Q: The target is a DUF3945 domain-containing protein from Prevotellaceae, possibly just one domain of it: MKTEPVPFDKFAKIGIYPKDLMRMPKDLRDSILSGELSPLMRLNVPVDDNSAVSIPMKIQLVHDKDGQLQLLTYQIHRELDNNLKLNDTELERVRKGDVIQKEFKEGDNRKMRYVQLDKESNALMYRDVATVNFEEKLREVDRIKDIGLGIGQKEALASGKPVELEVGDQKVTVGVDLREPVGFKVMQGDLEEWKKQQAIRYDDAHEGYMGYVQTDENRWEYKQVVDRLRHEESIRLTEREKADRKEDKKRGLSL

The starting binder is a nanobody: QVQLQESGGGLVQAGGSLRLSCAASGNTSGIKYMGWYRQAPGKEREFVAGILDDLIGYADSVKGRFTISRDNAKNTVYLQMNSLKPEDTAVYYCAALTTGKSDYYWGQGTQVTVSS

This is the structural model for those sequences.
């Protein structure tokens, strides 16, 4: 018995149709449907009736503050895209793997959001702090549900800082992690292990941006999502293609 | 080969209900997905509702008003359409996907007309 309807229509907007879900590797499909940040993907995103654009991205299903499913997309960049206009101090922190809070102005409203860098995509993830109810969610975790948090620990968690807890004779670290469906992570280990895991990105160690490429006829191949040379040349080739089309126009080829 | 036959379409007043059926016949053992699509005149065919194994989903425009269900013994999928609106007027098509083929099987379609 399923618990929540699958948002087939939201997937369709980014080129994932039932045929694509049917053939998606089961572990990948289940991870995406659970709300984890996806691995690297390359999707054929529809533009109009008969055309699509192949776009490298990560995706994530999350619930907004009203409990409605939203599909987040993070385009893959070769370098951090500071689209959230972080200052230098904030940038330094997110590059080190910290989660920060930042206030954003949307019209007359002000919203506090967690911001976190996904180093594998070089995209800034963000989520309203109100959607990450760590106190309620921590009580639902069997290993730590009976541990009371002090005021200082609560303030640290709310600010985006991880907190080390003792569970019996073992250490458990908890903190905001926007790659997780609920926006926080419970990790076996101490703060040093937490920092190590947050500092390990899949950048240089995973050469070539390996991930799931949507090919023809709704098939999935695990291969390089972004060719390092072709990603940069693709941007340059787009401009060069414009120049080449201008030369073709001189010969009367417009359709 | 899979053959799909829709039934249950017709003319109904706004606010009314209809139940569509789609029976699959032929080589049905590999069917993994069945869904409903609709096409209004001059528009592209659009997704309405679907079942992939035990995963069910709806288009936003019909969520809460339409219910898809399946009878595996009969290889039949149903679309219960409640609170119908004039904008639901379209030809409704049943579609299926099997494990052995990469393209949809389509039915002939059934007309649903919702009058005000």
């Amino acid at each position: 018995m399923k618990t929540e309807p699958v948002p087939f229509d939201k997937f369709a907007k980014i080129g994932i149709y039932p045929k694509d879900l049917m053939r998606m590797p089961k572990d990948l499909r289940d991870s995406i449907l659970s709300g984890e940040l996806s691995p690297l993907m390359r999707l054929n995103v529809p533009v109009d009736d008969n055309s699509a654009v192949s776009i490298p991205m990560k995706i994530q299903l999350v619930h907004d503050k009203d409990g409605q499913l939203q599909l987040l997309t993070y385009q893959i960049h070769r370098e951090l895209d500071n689209n959230l206009k972080l200052n230098d101090t904030e940038l330094e922190r997110v590059r080190k793997g910290d989660v920060i809070q930042k206030e954003f102005k949307e019209g007359d409203n002000r919203k506090m959001r967690y911001v976190q860098l996904d180093k594998e995509s070089n995209a800034l993830m963000y989520r309203d702090v109100a959607t990450v109810n760590f106190e309620e969610k921590l009580r639902e975790v069997d290993r730590i549900k009976d541990i009371g948090l002090g005021i200082g620990q609560k303030e640290a968690l709310a600010s985006g800082k991880p907190v080390e807890l003792e569970v019996g004779d073992q250490k458990v670290t908890v903190g905001v992690d926007l790659r997780e469906p609920v926006g926080f992570k419970v990790m076996q280990g101490d703060l040093e292990e937490w920092k190590k895991q947050q500092a390990i990105r899949y950048d240089d160690a995973h050469e070539g941006y390996m991930g799931y490429v949507q090919t023809d006829e709704n098939r999935w191949e695990y291969k390089q999502v972004v060719d390092r040379l072709r990603h940069e040349e693709s941007i340059r080739l787009t401009e060069r293609e414009k120049a080449d089309r201008k030369e073709d126009k001189k010969r009367g080829l417009s359709l | 080969q899979v053959q799909l036959q829709e039934s249950g379409g017709g003319l109904v007043q706004a606010g009314g209900s209809l139940r569509l059926s789609c029976a699959a016949s032929g080589n049905t053992s590999g069917i993994k997905y069945m869904g409903w699509y609709r096409q209004a005149p001059g528009k592209e065919r659009e997704f309405v509702a679907g079942i992939l194994d035990d995963l069910i989903g709806y288009a936003d425009s019909v969520k809460g008003r339409f219910t898809i269900s399946r009878d595996n013994a009969k290889n039949t999928v149903y679309l219960q359409m409640n609170s119908l609106k004039p904008e639901d007027t379209a030809v409704y098509y049943c579609a299926a996907l099997t494990t052995g083929k990469s393209d949809y099987y389509w039915g002939q379609g059934t007309q649903v007309t919702v009058s005000s």

Numbering each chain sequentially, how does the binder sit?

A: Its CDR2 lies along target V6, L21, M22 and L33, with a backbone hydrogen bond to V6. CDR1 and CDR3 meet target P18, K19 and M22. In the framework, F47 rests against target F8, and D60 pairs with target K10. All structures and binding outcomes here are computed, not measured.

Q: The first trial is L52Y/I56V/K101L. In CDR2, L52 contacts target L21 and M22, and I56 makes that backbone bond. CDR3's K101 grazes target R23. What happens?

A: The predicted effect is strongly negative, and no reliable pose emerges. Tyrosine may be too bulky at 52, but that mutation is not tested alone.

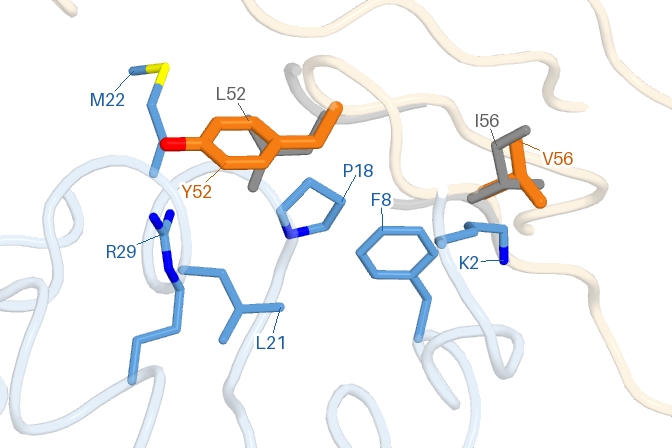
L52Y/I56V overlaid on the earlier pose near target L21 and M22, with old side chains gray, new ones orange and target residues blue. The close-ups each come from a single predicted structure, whose polar contacts are dashed; some don't hold up in repeat predictions, and the text doesn't count them.

Q: What about I56D/Y58L/Y104E? Besides I56's bond, Y58 brushes target V6 and D9, and CDR3's Y104 brushes target P18 and K19.

A: A large positive effect is predicted, making this the running best. D56 keeps the backbone bond, while L58 only skims target V6. E104 forms a salt bridge with target K19 and contacts L255, despite lying near target D248. Binder D103 now pairs with target R23, and binder Y37 and L97 reach target L255. Charge matching plausibly helps, though the three mutations share the credit.

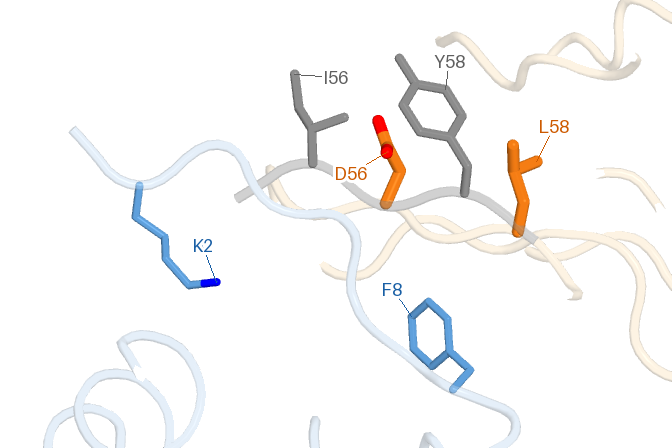
I56D/Y58L beside target K2 and F8.

Q: And Y33D/L52F/L97V? CDR1's Y33 touches target F8 and P18; L52 touches target F8, L21, M22 and R29; CDR3's L97 touches target P18, K19 and L255.

A: The predicted effect is sharply negative, with no dependable placement. Changing three packing residues together probably spoils the fit against this largely nonpolar patch.

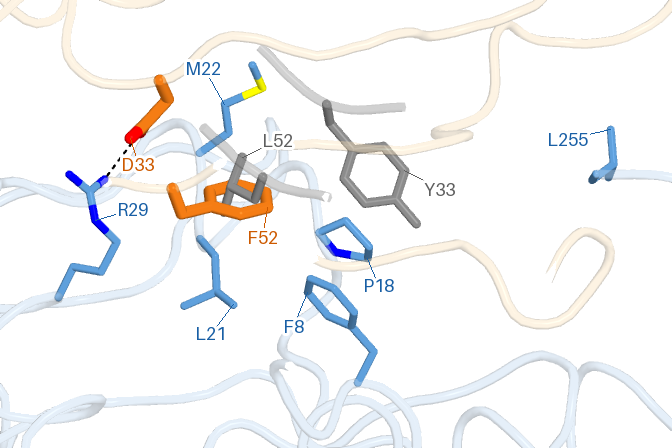
L52F/Y33D near target F8, P18, L21 and M22.

Q: How does L55F/G57L fare? In CDR2, L55 rests on target V6, while G57 hardly meets target P5, V6 and F8.

A: Its predicted effect is positive, so both mutations join the running best. F55 spans target V6, R29 and L33, and L57 lies against V6. Binder L58 now contacts target P5 and makes backbone hydrogen bonds with V6 and F8, although binder Y33 and L52 lose target F8. The added hydrophobic bulk seems to settle CDR2 along the target's N-terminal stretch.

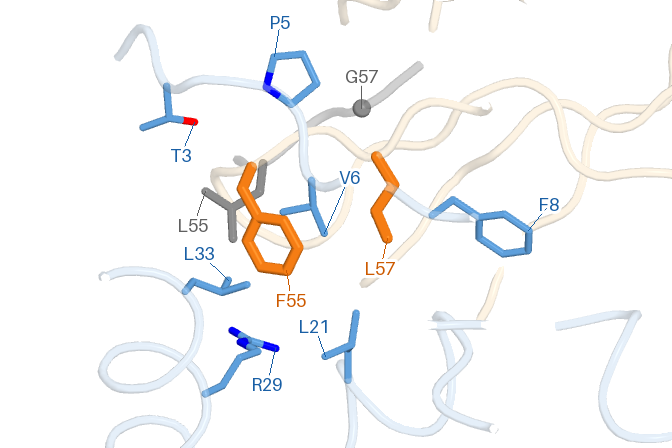
L55F/G57L among target V6, F8, R29 and L33.

Q: What does F55M/L57R do? F55 covers target V6, R29 and L33, and L57 touches target V6.

A: It has a large negative predicted effect, leaving the pose uncertain. Arginine would bring charge into nonpolar surroundings, and methionine lacks the ring's broad face; either could matter.

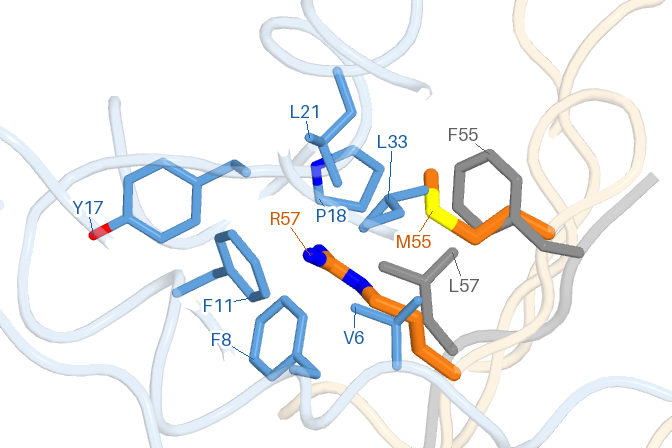
L57R/F55M overlaid on the earlier pose near target V6, F8 and L33.

Q: And L57G/L58Y? L57 sits against target V6; L58 touches target P5 and bonds to the backbone of V6 and F8.

A: The prediction is strongly negative. Both new residues only graze the target, position 58's backbone bonds vanish, and F55 loses target R29. F55 alone apparently cannot hold the loop in that arrangement.

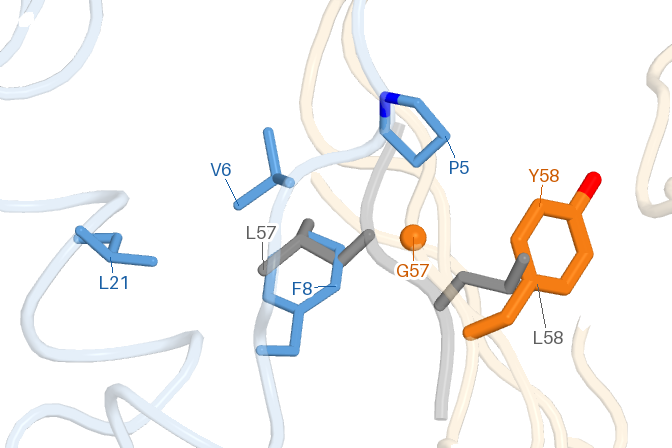
L58Y/L57G beside target P5, V6 and F8.

Q: Next is F55L/A95P/L97F. F55 spans target V6, R29 and L33. In CDR3, A95 skims target L255, and L97 contacts target P18, K19, M22 and L255.

A: The predicted effect is negative. The binder shifts, and its D60 loses the salt bridge to target K10. L55 keeps only target L33, F97 keeps target K19 and M22, and P95 makes no lasting contact. Thinner packing is a likely cause.

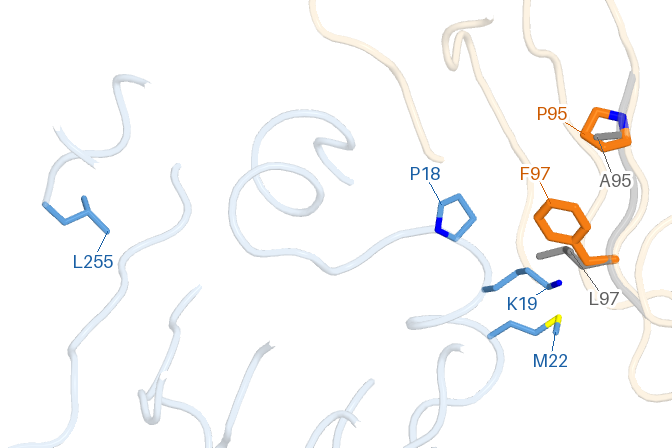
L97F/A95P near target P18, K19, M22 and L255.

Q: What about K32R/F55L/E104Y? CDR1's K32 leans on target M22, F55 on target V6, R29 and L33, and E104 pairs with target K19 and touches L255.

A: This is predicted to be heavily negative. R32 adds a hydrogen bond to target M22's backbone but approaches positively charged R29. L55 retains just target L33, Y104 makes only glancing contact, and binder D103 loses its bridges to target K19 and R23. Poorer charge matching and packing may both contribute.

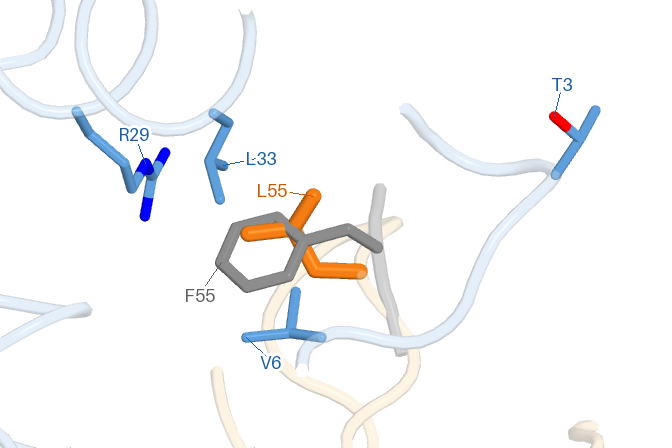
F55L near target V6, R29 and L33.

Q: And D54Q/F55Y/D103E? CDR2's D54 brushes target T3, F55 covers target V6, R29 and L33, and CDR3's D103 bridges target K19 and R23.

A: The effect is negative in the prediction. Q54 stays peripheral. Y55 hydrogen-bonds to target D30 and keeps L33, but leaves V6 and R29. E103 has no steady partner despite keeping its charge, suggesting that side-chain length matters there.

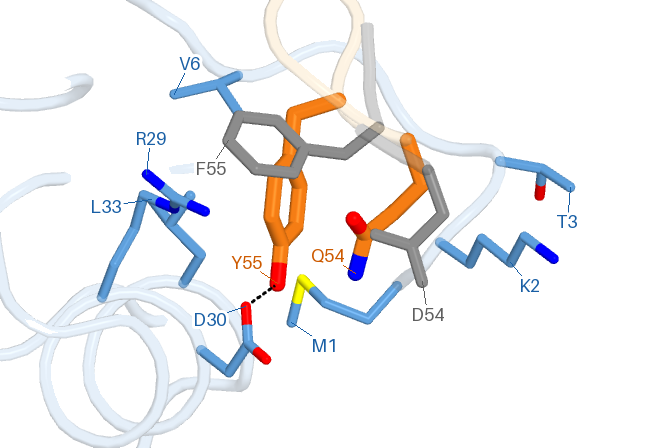
F55Y/D54Q near target T3, V6, D30 and L33.

Q: What comes of F55V/A59N? F55 has its usual target partners, V6, R29 and L33, while CDR2's A59 scarcely reaches target F8 and D9.

A: A large negative effect is predicted. N59 meets target D9, but V55 touches only target L33. Valine is probably too short to span that surface.

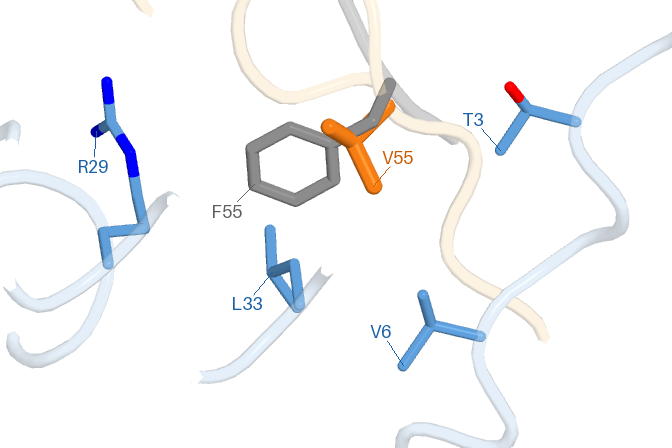
F55V near target V6, R29 and L33.

Q: How about D56I/L58Y/E104Y? D56 and L58 both touch target P5 and bond to the target's backbone; E104 engages target K19 and L255.

A: The predicted effect is strongly negative, with no trustworthy pose. This reverses the second trial's mutations, so F55 and L57 appear to depend on at least one of them.

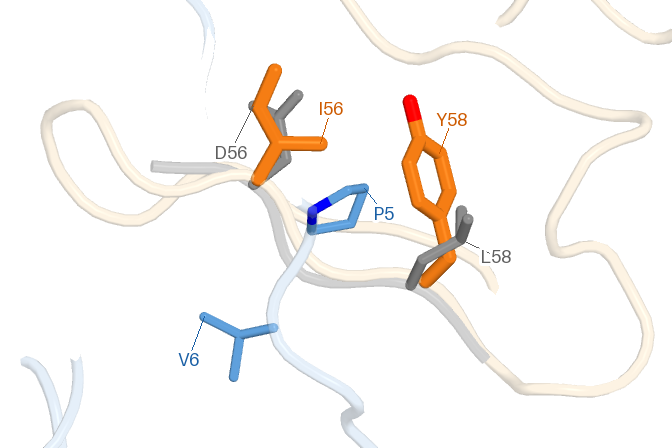
L58Y/D56I overlaid on the earlier pose beside target P5 and V6.

Q: And L57V/A59R? L57 rests on target V6, and A59 lightly touches target F8 and D9.

A: It comes out steeply negative in the prediction. V57 contacts target V6 and F8, and R59 forms a salt bridge with target D9, while framework K63 loses its hydrogen bond to target Q68. These contacts do not readily explain so large a drop.

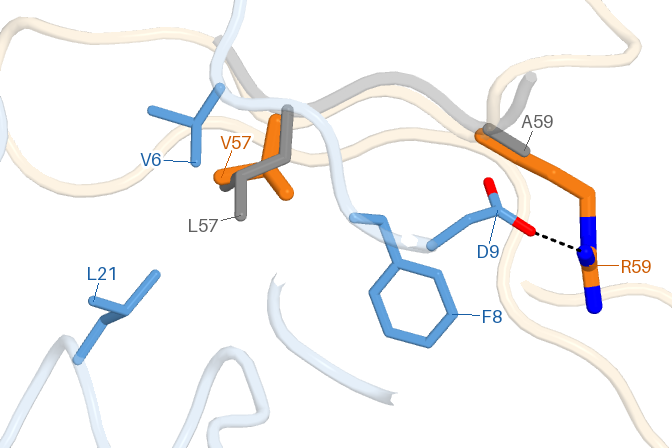
L57V/A59R near target V6, F8 and D9.

Q: What of Y33F/F55E/D103W? Y33 lies on target P18, F55 on target V6, R29 and L33, and D103 pairs with target K19 and R23.

A: The predicted effect is large and negative, and the binder's placement is unresolved. Glutamate likely suits the nonpolar patch poorly, and tryptophan cannot form salt bridges.

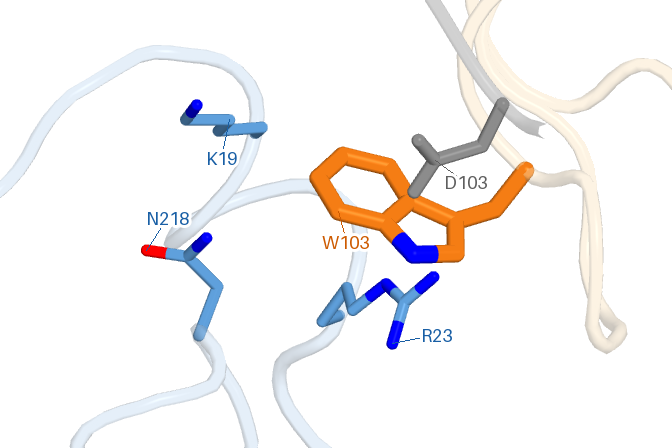
D103W near target K19 and R23.

Q: And Y33R/L57I, where Y33 contacts target P18 and L57 contacts target V6?

A: The prediction is strongly negative, without a credible pose. Losing the ring against target P18 could hurt, as could branching near the backbone at binder position 57; their effects cannot be separated.

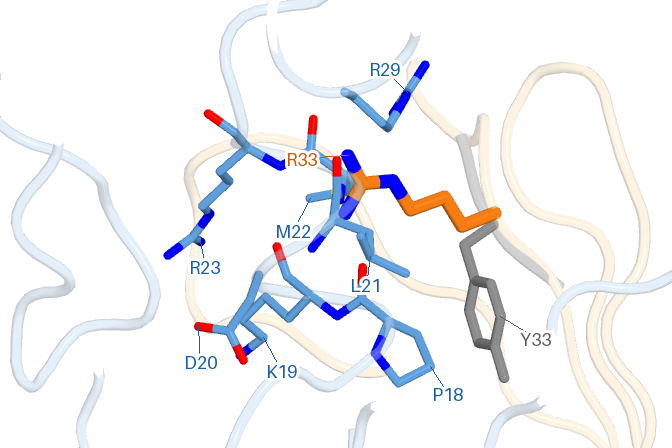
Y33R overlaid on the earlier pose near target P18, K19 and M22.

Q: How does L58V/E104T do? L58 touches target P5 and bonds to V6 and F8; E104 pairs with target K19 and touches L255.

A: Its predicted effect is negative. V58 preserves leucine's contacts, whereas T104 only brushes target K19 and L255. The missing salt bridge is the likelier cause.

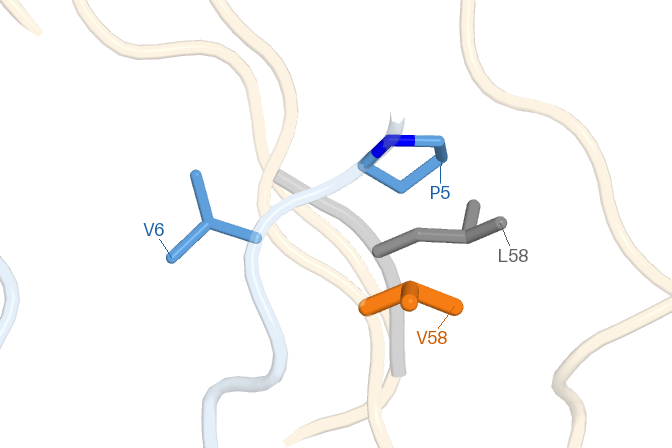
L58V beside target P5 and V6.

Q: What about D53G/D56I/L58Y? CDR2's D53 pairs with target R29, while D56 and L58 touch target P5 and bond to the target's backbone.

A: The effect is predicted to be severely negative. G53 has no stable contact. I56 keeps its bond to target V6 and reaches M1, but Y58 retains only target P5. Binder D60 and K63 also lose their links to target K10 and Q68. Losing these polar anchors probably loosens the fit.

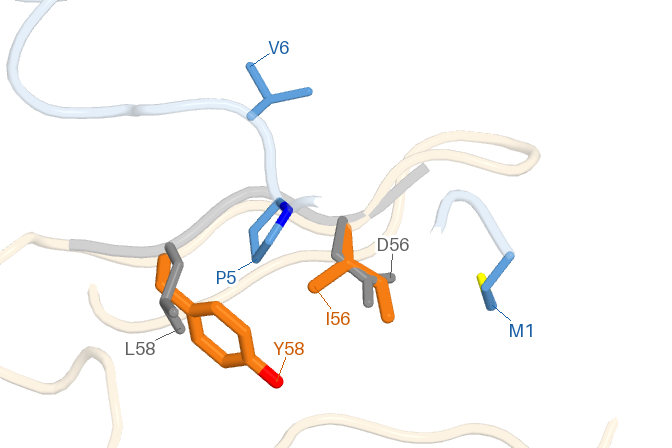
L58Y/D56I near target M1, P5 and V6.

Q: Which design is best overall?

A: The fourth trial's, carrying L55F/I56D/G57L/Y58L/Y104E. It has a confidently modelled interface and a large positive predicted effect relative to the start: QVQLQESGGGLVQAGGSLRLSCAASGNTSGIKYMGWYRQAPGKEREFVAGILDDFDLLADSVKGRFTISRDNAKNTVYLQMNSLKPEDTAVYYCAALTTGKSDEYWGQGTQVTVSS

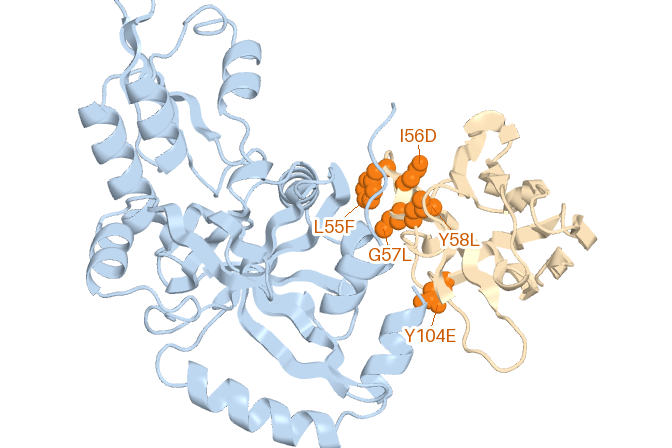
The final complex, with the target pale blue, the binder pale orange and side chains that differ from the start as orange spheres.

Q: What does this target want from a binder?

A: The predictions favor a hydrophobic CDR2: phenylalanine at 55 across target V6, R29 and L33, leucine at 57 against V6, and leucine at 58, with backbone bonds from 56 and 58 to the target's N-terminal stretch. Binder Y33, L52 and L97 cover the patch around target P18, L21 and M22.

They also favor acidic binder residues facing target bases: D53 for R29, D60 for K10, and D103 and E104 for K19, with D103 also reaching R23. D56 belongs to the best design, though its charge has no evident partner.

They disfavor smaller or charged residues at binder 55 and 57, aromatics at 52 and 58, charges at 33, and losing CDR3's acids. Since every trial combines mutations, each single-position preference remains an inference.